Designing a minibinder against the methyltransferase RsmD

The target is 16S rRNA (guanine(966)-N(2))-methyltransferase RsmD from Bacillota.

Target sequence: MRVTGGKYRGMKLTGPSHHGLRPMMDRIREALFNILAGFFVGGSVLDLFAGSGSLGIEALSRGAESVLFVEKDPRSLRVLRQNLRALQERGDWDGKERIRVRPGDVFHVLPRLQGEGEKFDLIFADPPFPADLWVKILEAVDGNQVLAEDGLLVMQVRRDRILPERVGDLARRERRIYGETSLEFWRCLR

Starting binder sequence: DEALYERILAELERRYAGRPLPDGYQIQAVMREFGVDVAKSPEARRLWRRRALRLFHDPEYRARFA

A model of the two together, with the target as the first chain:
């Protein structure tokens, strides 16, 4: 597993660990950031099911100024922290990016972020597929108002799971299929 | 203001014609040439997202970069 583009392209990421049941393949991650090219100008990123941190680290490589990683599994947290340490020990690490790790359940963390006044330009959610959390994530992101105006929420969704086109003020704008998974791109209507 | 971001988009179109679309670092560098620092301006990032939406969801417009 490796960073696919940007400043840290080619950086090795610890994995493939099968500790999380939710790896996003390098190819899918590369395709995602190619879709985001030109649109994603940087800013603040929230990685809601961070796992190894591959999505948030790729965002840092592609120009994010800050990433908040949310992860509750201690094994995944160890891998995440190992990858973040490796990033920060690189000779080309400039020390300007703000990296935060928030251990905990996404649905407990999001209300706290709202209380802190946090808003994110880009939110990733790659939840475990068996838990069927997608609508709950949409409701929580919308209800806790953590998505910046005109920001983007990107979810990895099981191909055969048909979600509503709108949840609260969030609407699906695009869906791309990659075998048994899809990437869904959601924006605030307002 | 909006005219500024149109000029930035036009410069990106010129610079990256026939090349892969720029990543965030490359866009930030061009924006700094126009006096825009998106790191400290959520409004600048928001205004850019509105302008860039057409670039990355309109196939005819996107083709100008290929």
């Amino acid at each position: 597993m490796r960073v696919t583009g940007g400043k840290y392209r080619g950086m090795k990421l610890t994995g493939p660990s099968h500790h999380g049941l939710r790896p996003m393949m390098d190819r899918i991650r590369e395709a995602l950031f190619n879709i985001l090219a030109g649109f994603f100008v940087g800013g603040s990123v929230l990685d809601l099911f961070a796992g190894s941190g591959s999505l948030g680290i790729e965002a840092l490589s592609r120009g994010a100024e800050s990433v908040l990683f949310v992860e509750k599994d201690p094994r995944s947290l160890r891998v995440l922290r190992q990858n973040l340490r490796a990033l920060q020990e690189r000779g080309d690490w400039d020390g300007k990016e703000r990296i935060r790790v928030r251990p905990g359940d996404v649905f407990h963390v999001l209300p706290r972020l709202q209380g802190e006044g946090e808003k994110f330009d880009l939110i990733f959610a790659d939840p475990p597929f068996p838990a069927d959390l997608w609508v709950k994530i949409l409701e929580a992101v919308d209800g806790n108002q953590v998505l910046a105006e005109d920001g983007l929420l990107v979810m990895q969704v099981r191909r055969d799971r048909i979600l509503p086109e709108r949840v609260g003020d969030l609407a699906r704008r695009e869906r791309r299929i990659y075998g048994e998974t899809s990437l869904e791109f959601w924006r605030c209507l307002r | 203001d909006e005219a500024l971001y149109e000029r930035i988009l036009a410069e990106l179109e010129r610079r990256y014609a026939g090349r892969p679309l720029p990543d965030g670092y490359q866009i930030q560098a061009v924006m700094r040439e126009f006096g825009v620092d998106v790191a400290k301006s959520p409004e600048a990032r928001r205004l850019w997202r509105r302008r860039a939406l057409r670039l990355f969801h309109d196939p005819e417009y996107r083709a100008r970069f290929a």

All structures and binding effects described here are predicted by computation rather than measured in the laboratory.

Under R49Q, binding is predicted to be worse than for the starting design, which serves as the reference until a mutant improves on it. Arg49, in the binder's third helix, forms a salt bridge with target Asp121, hydrogen bonds to the backbone of target Glu149 and Asp150, and lies against target Phe39. Glutamine keeps only the Phe39 contact, presumably because it lacks both the reach and the charge for this acidic patch.

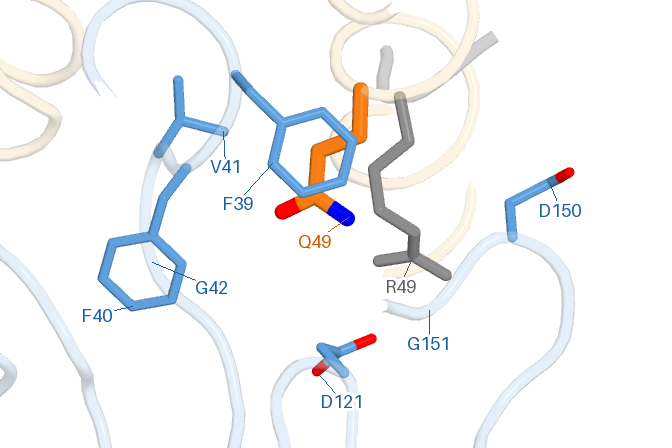
R49Q near target Phe39, Asp121 and Asp150, with the old side chain in gray, the new one in orange and target residues in blue. These views use one predicted model apiece and draw its polar contacts as dashes; the discussion ignores those that don't recur across predictions.

If R46E is made, binding is likely to be poorer. Binder Arg46, one turn earlier in the same helix, pairs with target Glu149, whereas glutamate finds no lasting partner. The damage spreads: binder Arg45 loses its salt bridge to target Asp121, and binder Gln28 and Arg49 lose hydrogen bonds to the target backbone. Repulsion from the acidic surface may displace the neighboring side chains.

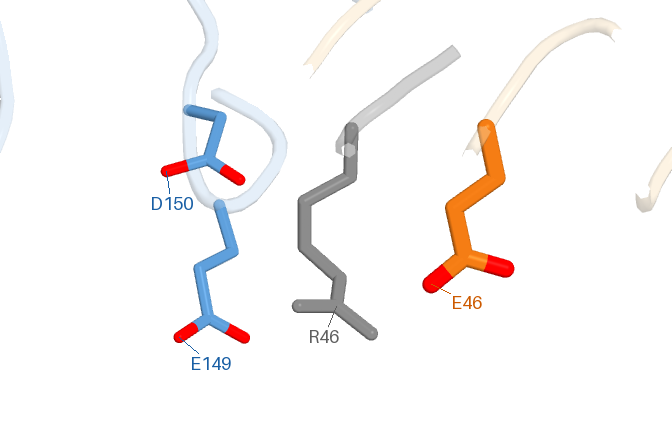
R46E beside target Glu149 and Asp150.

Once R45N is made, the modelled interaction is undermined. Arg45, also in the binder's third helix, rests on target Gly43 and forms a salt bridge with target Asp121. Asparagine trades these for a hydrogen bond to the backbone of target Val41, and binder Pro22 loses its backbone bond to target Gly38. The new neutral bond apparently does not make up for the losses.

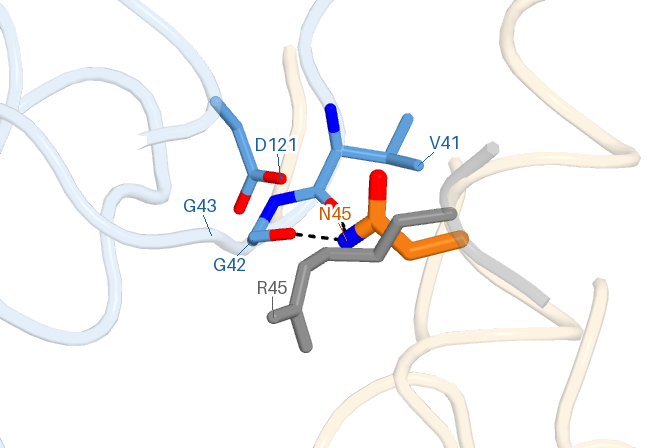
R45N with target Val41, Gly43 and Asp121.

Under D23K, predicted binding is far worse. Asp23, in the loop before the binder's second helix, only grazes target Gly6, Phe40 and Arg62, yet with lysine there the binder cannot be placed reliably on the target. A positive charge near target Arg62 may be unfavorable, although such light contacts do not establish the cause.

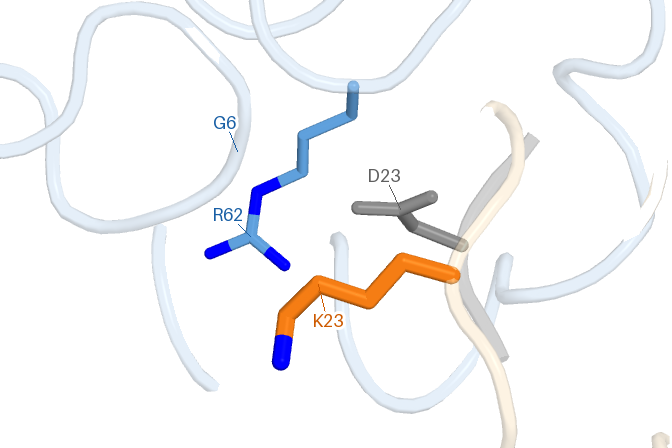
D23K near target Gly6 and Arg62.

If F56W is made, binding is expected to be poorer. Phe56, in the binder's third helix, lightly touches target Ile35 and Phe39. Tryptophan packs against target Ile35 and Phe185 and hydrogen bonds to the Ile35 backbone. However, the binder's Arg62 loses its hydrogen bond to the backbone of target Asn34 and ends up near the like-charged target Arg176. The larger ring seems to gain local contact at the expense of the fit nearby.

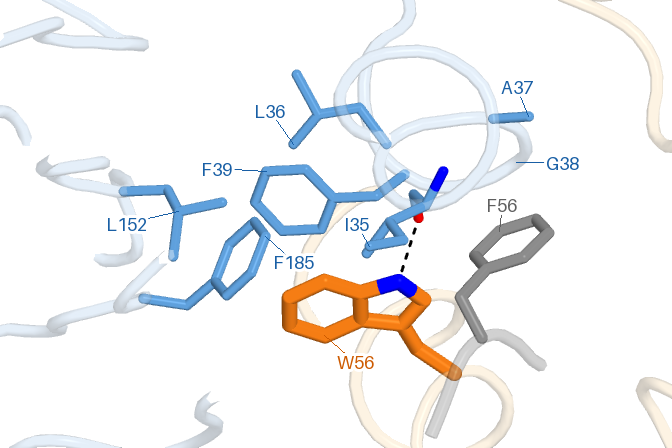
F56W with target Ile35, Phe39 and Phe185.

Once A3E+L21I+Y25R is made, the predicted interaction is strengthened, and this mutant becomes the reference. Position 3, in the binder's first helix, makes no steady contact with either side chain. In the following loop, Leu21 lies on target Ala37, while Ile21 lies on target Asn34. In the binder's second helix, Tyr25 packs against target Lys7 and Arg62 and makes a backbone hydrogen bond with the latter. Arg25 instead hydrogen bonds to the backbone of target Leu60 and Ser61 and forms a salt bridge with target Glu97, though it stays close to the positive Lys7.

Elsewhere, binder Arg46 gains a salt bridge to target Asp150, while binder Pro22 and Gln28 lose hydrogen bonds to the target backbone. The polar contacts of Arg25 are a plausible source of the gain, but the three replacements are not tested separately, so none can be given the credit.

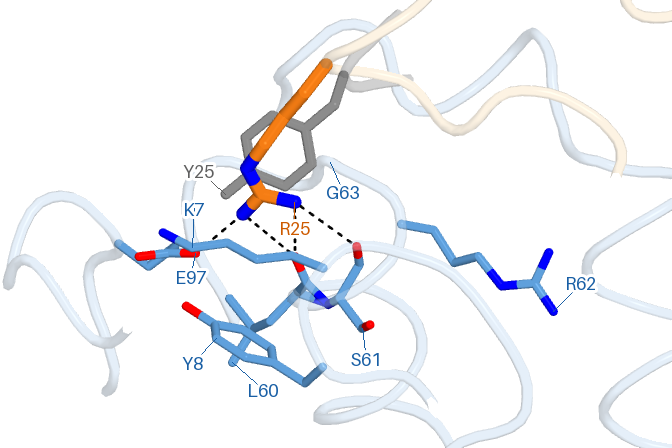
Y25R with target Lys7, Leu60, Ser61, Arg62 and Glu97.

Under R49S, computed binding is worse. In the new reference, binder Arg49 hydrogen bonds to the backbone of target Phe39 and Gly42, packs against Phe39 and still pairs with target Asp121. Serine retains just the bond to the Phe39 backbone, and contacts shift around binder Ile21 and Asp23. As with glutamine, a neutral polar group appears to do only part of arginine's job.

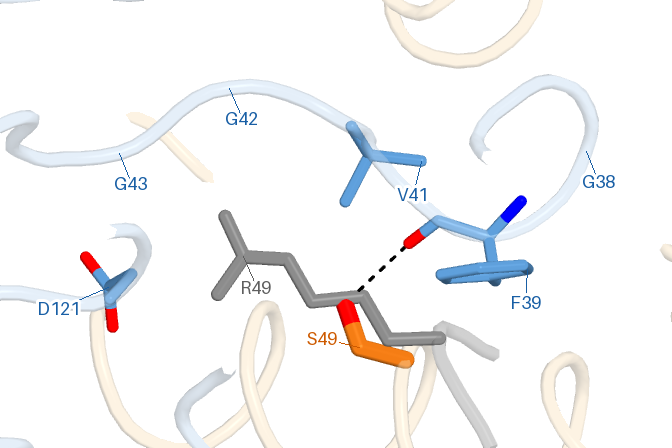
R49S with target Phe39, Gly42 and Asp121.

If Q26A is made, binding is likely to be poorer. Neither glutamine nor alanine at this position in the binder's second helix touches the target steadily. Binder Phe56 loses its packing against target Ile35, but no direct contact explains the result.

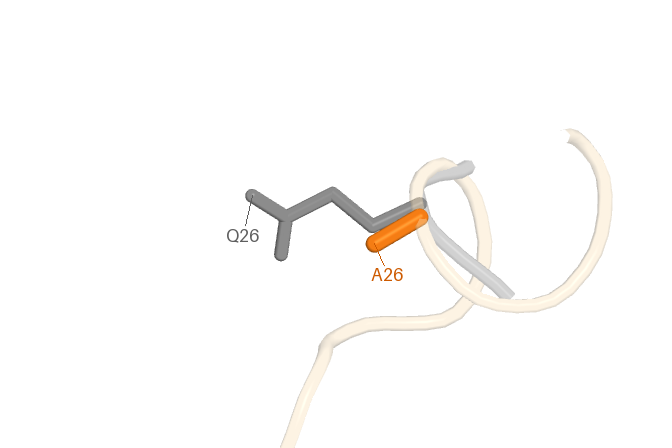
Q26A, with no target residue close enough to be drawn.

Once R49E is made, the modelled interaction is severely undermined. No reliable bound arrangement emerges to replace the one in which binder Arg49 engages target Phe39, Gly42 and Asp121. Glutamate would put a negative charge opposite Asp121. Taken with the glutamine and serine mutants, this suggests that removing the positive charge is costly and reversing it is much more so.

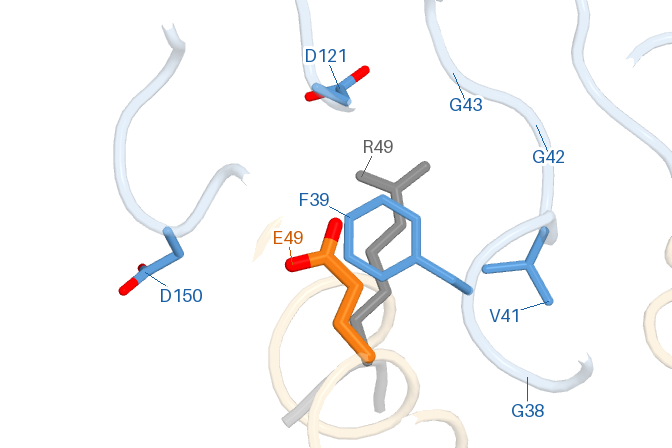
R49E overlaid on the reference pose, near target Phe39, Gly42 and Asp121.

Under G24W, binding is predicted to be far worse. Gly24, at the start of the binder's second helix, makes a backbone-to-backbone hydrogen bond with target Arg62. Tryptophan presses against target Phe40, Arg62 and Gly63, but the hydrogen bond disappears, as does the packing of binder Asp23 on target Gly6 and Arg62. Having no side chain probably lets glycine bring the two backbones together, and a bulky ring would hold them apart.

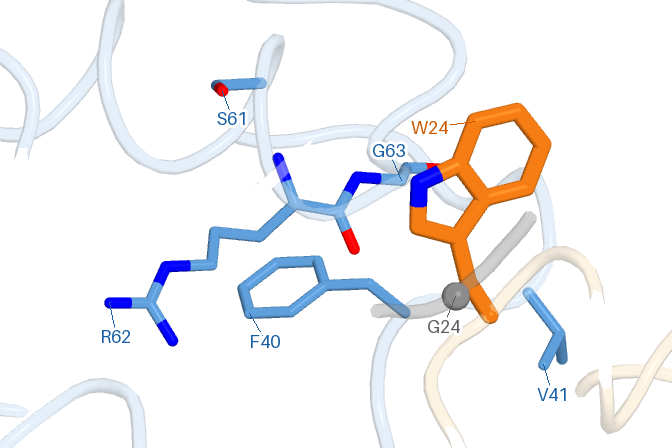
G24W with target Phe40, Arg62 and Gly63.

If M31L is made, binding is expected to be better, and the replacement joins the reference. Methionine and leucine at this position in the binder's second helix both just brush target Val41, so the contacts do not account for the gain. Leucine is similarly hydrophobic but less flexible, and it might steady the helix.

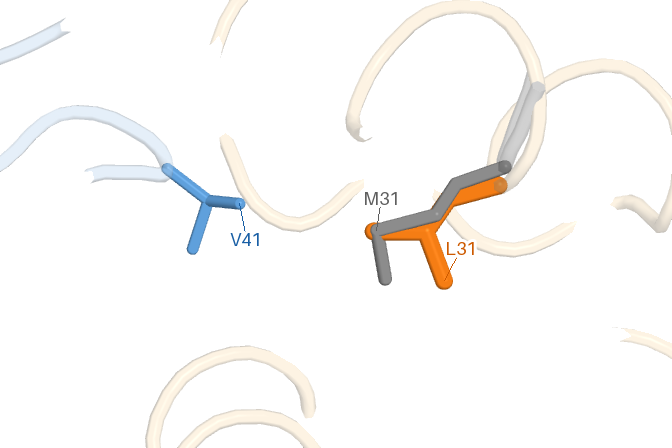
M31L beside target Val41.

Once Y61F is made, the predicted interaction is preserved at about the level of the reference. Neither ring at this position in the binder's fourth helix makes steady contact with the target, so the tyrosine hydroxyl appears dispensable. The reference keeps Tyr61.

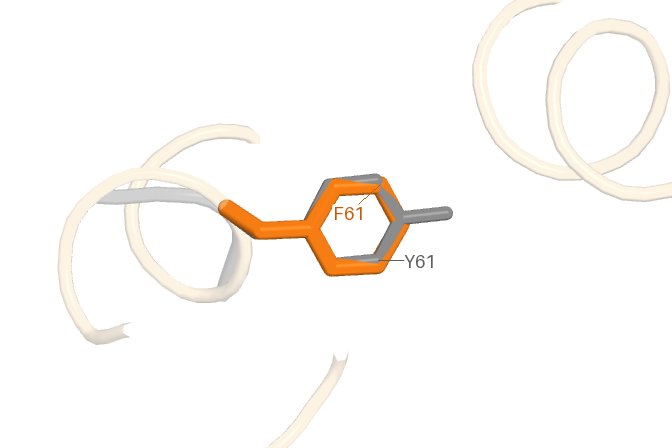
Y61F, with no target residue within drawing range.

Under R15L, computed binding is essentially unaffected, and the reference keeps Arg15. This position in the binder's first helix has no lasting target contact before or after. In contrast to the arginines facing the acidic patch, this one seems to contribute little through its charge.

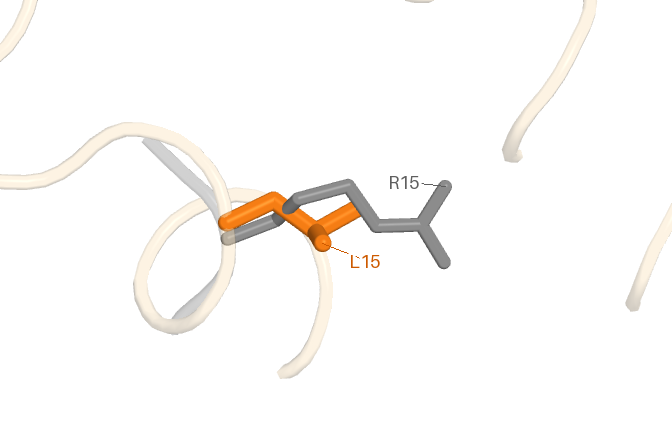
R15L, with no target residue near enough to be shown.

If A39E+A44L+R51H is made, binding is likely to be far poorer. None of the three original binder residues touches the target steadily, nor do Leu44 and His51 in the third helix. Glu39, in the binder loop before that helix, lies against target Glu65, bringing like charges together. Binder Ile21 and Asp23 also lose packing contacts. Repulsion is a reasonable explanation, but effects of the other two replacements on the binder's fold cannot be excluded.

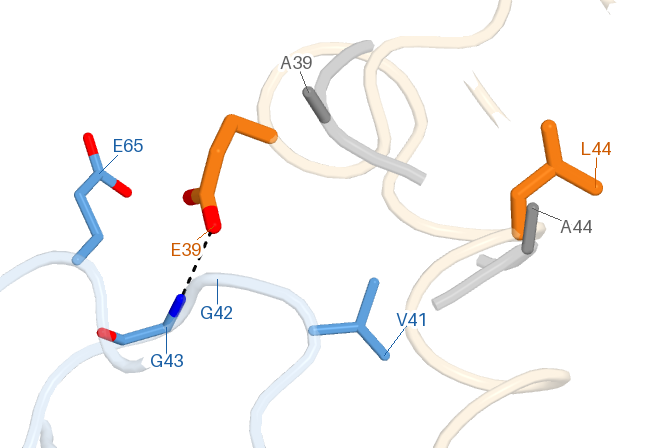
A39E and A44L near target Val41, Gly42, Gly43 and Glu65.

Once H57D is made, the modelled interaction is weakened. His57, in the binder's third helix, packs on target Ile35 and hydrogen bonds to target Glu174, while its backbone bonds to target Arg176. Aspartate gives up these contacts for a salt bridge with Arg176, and it also sits near the negative Glu174. On this surface of mixed charge, the new ion pair apparently cannot offset the repulsion and lost packing.

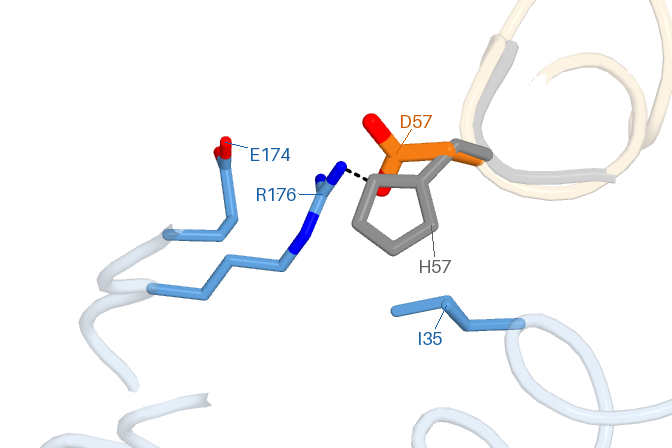
H57D with target Ile35, Glu174 and Arg176.

Under L9G, predicted binding is better, and this mutant becomes the reference. Position 9, in the binder's first helix, has no steady target contact as either leucine or glycine. Binder Ile21 gains packing on target Ala37 and binder Trp48 on target Gly38, while the backbone of binder His57 loses its bond to target Arg176. The effect is presumably indirect, perhaps a small settling of the helices. Glycine usually destabilizes a helix, so this result should not be generalized.

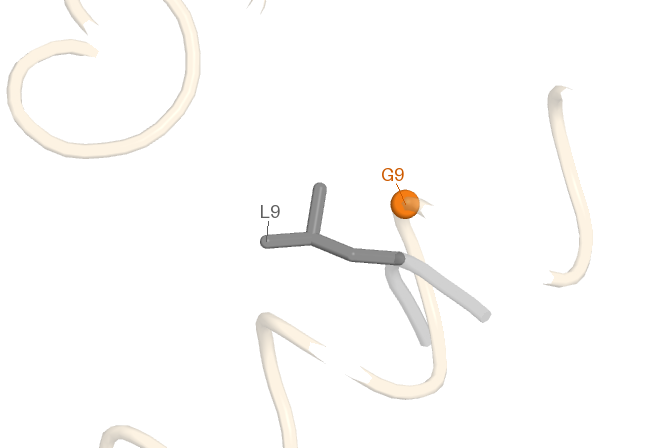
L9G, with no target residue close enough to appear.

If D23E+R45K+R49E is made, binding is expected to be far poorer, and no dependable bound pose is found. In the reference, binder Asp23 rests on target Gly6 and Arg62, binder Arg45 now only skims target Val41, Gly43 and Glu65, and binder Arg49 pairs with target Asp121. The first two replacements conserve charge, while the third reverses it. R49E alone was similarly damaging in an earlier reference and could suffice here, leaving the effects of the other two unknown.

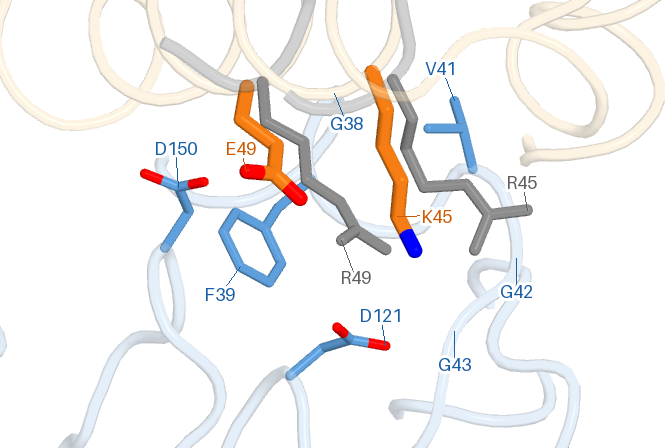
R49E and R45K overlaid on the reference pose, near target Val41, Gly43 and Asp121.

The best design overall carries A3E+L9G+L21I+Y25R+M31L. It is predicted to bind far better than the starting design, and its interface is modelled with confidence.

Final binder sequence: DEELYERIGAELERRYAGRPIPDGRQIQAVLREFGVDVAKSPEARRLWRRRALRLFHDPEYRARFA

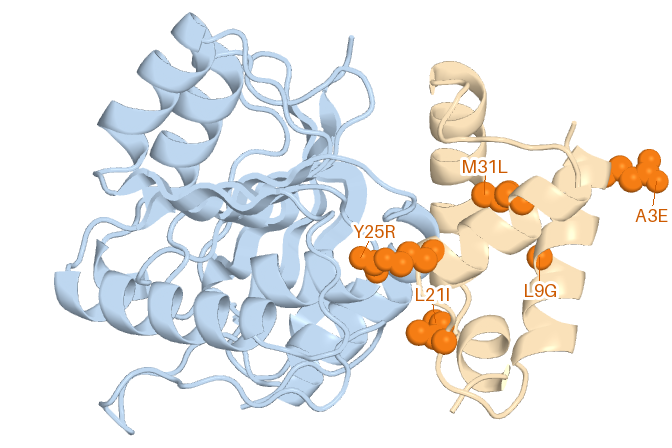
The final complex, with the target in pale blue, the binder in pale orange and side chains that differ from the start as orange spheres.

The predictions favor a binder that presents positive side chains to the target's acidic patch. Binder Arg49 is the clearest case, joining a salt bridge to target Asp121 with backbone hydrogen bonds, and binder Arg46 pairs with target Asp150. Arginine is also preferred to asparagine at binder position 45. Around target Arg62, the models favor a binder with Gly24 for close backbone approach and Asp23 beside it. Binder Arg25 reaches target Glu97, although its benefit is seen only in combination.

Between these regions, binder Ile21, Ile27, Val38, Trp48 and Phe56 supply hydrophobic cover for the target stretch from Asn34 to Val41, with leucine favored over methionine at binder position 31. Binder His57 suits the site between target Ile35 and Glu174. The predictions argue against acidic residues at binder positions 46, 49 and 57, and possibly 39, and against neutral substitutes for Arg49, lysine at 23, alanine at 26 and tryptophan at 24 or 56. A new contact is not favored when it costs the hydrogen bonds and charge pairing that already hold the modelled interface together.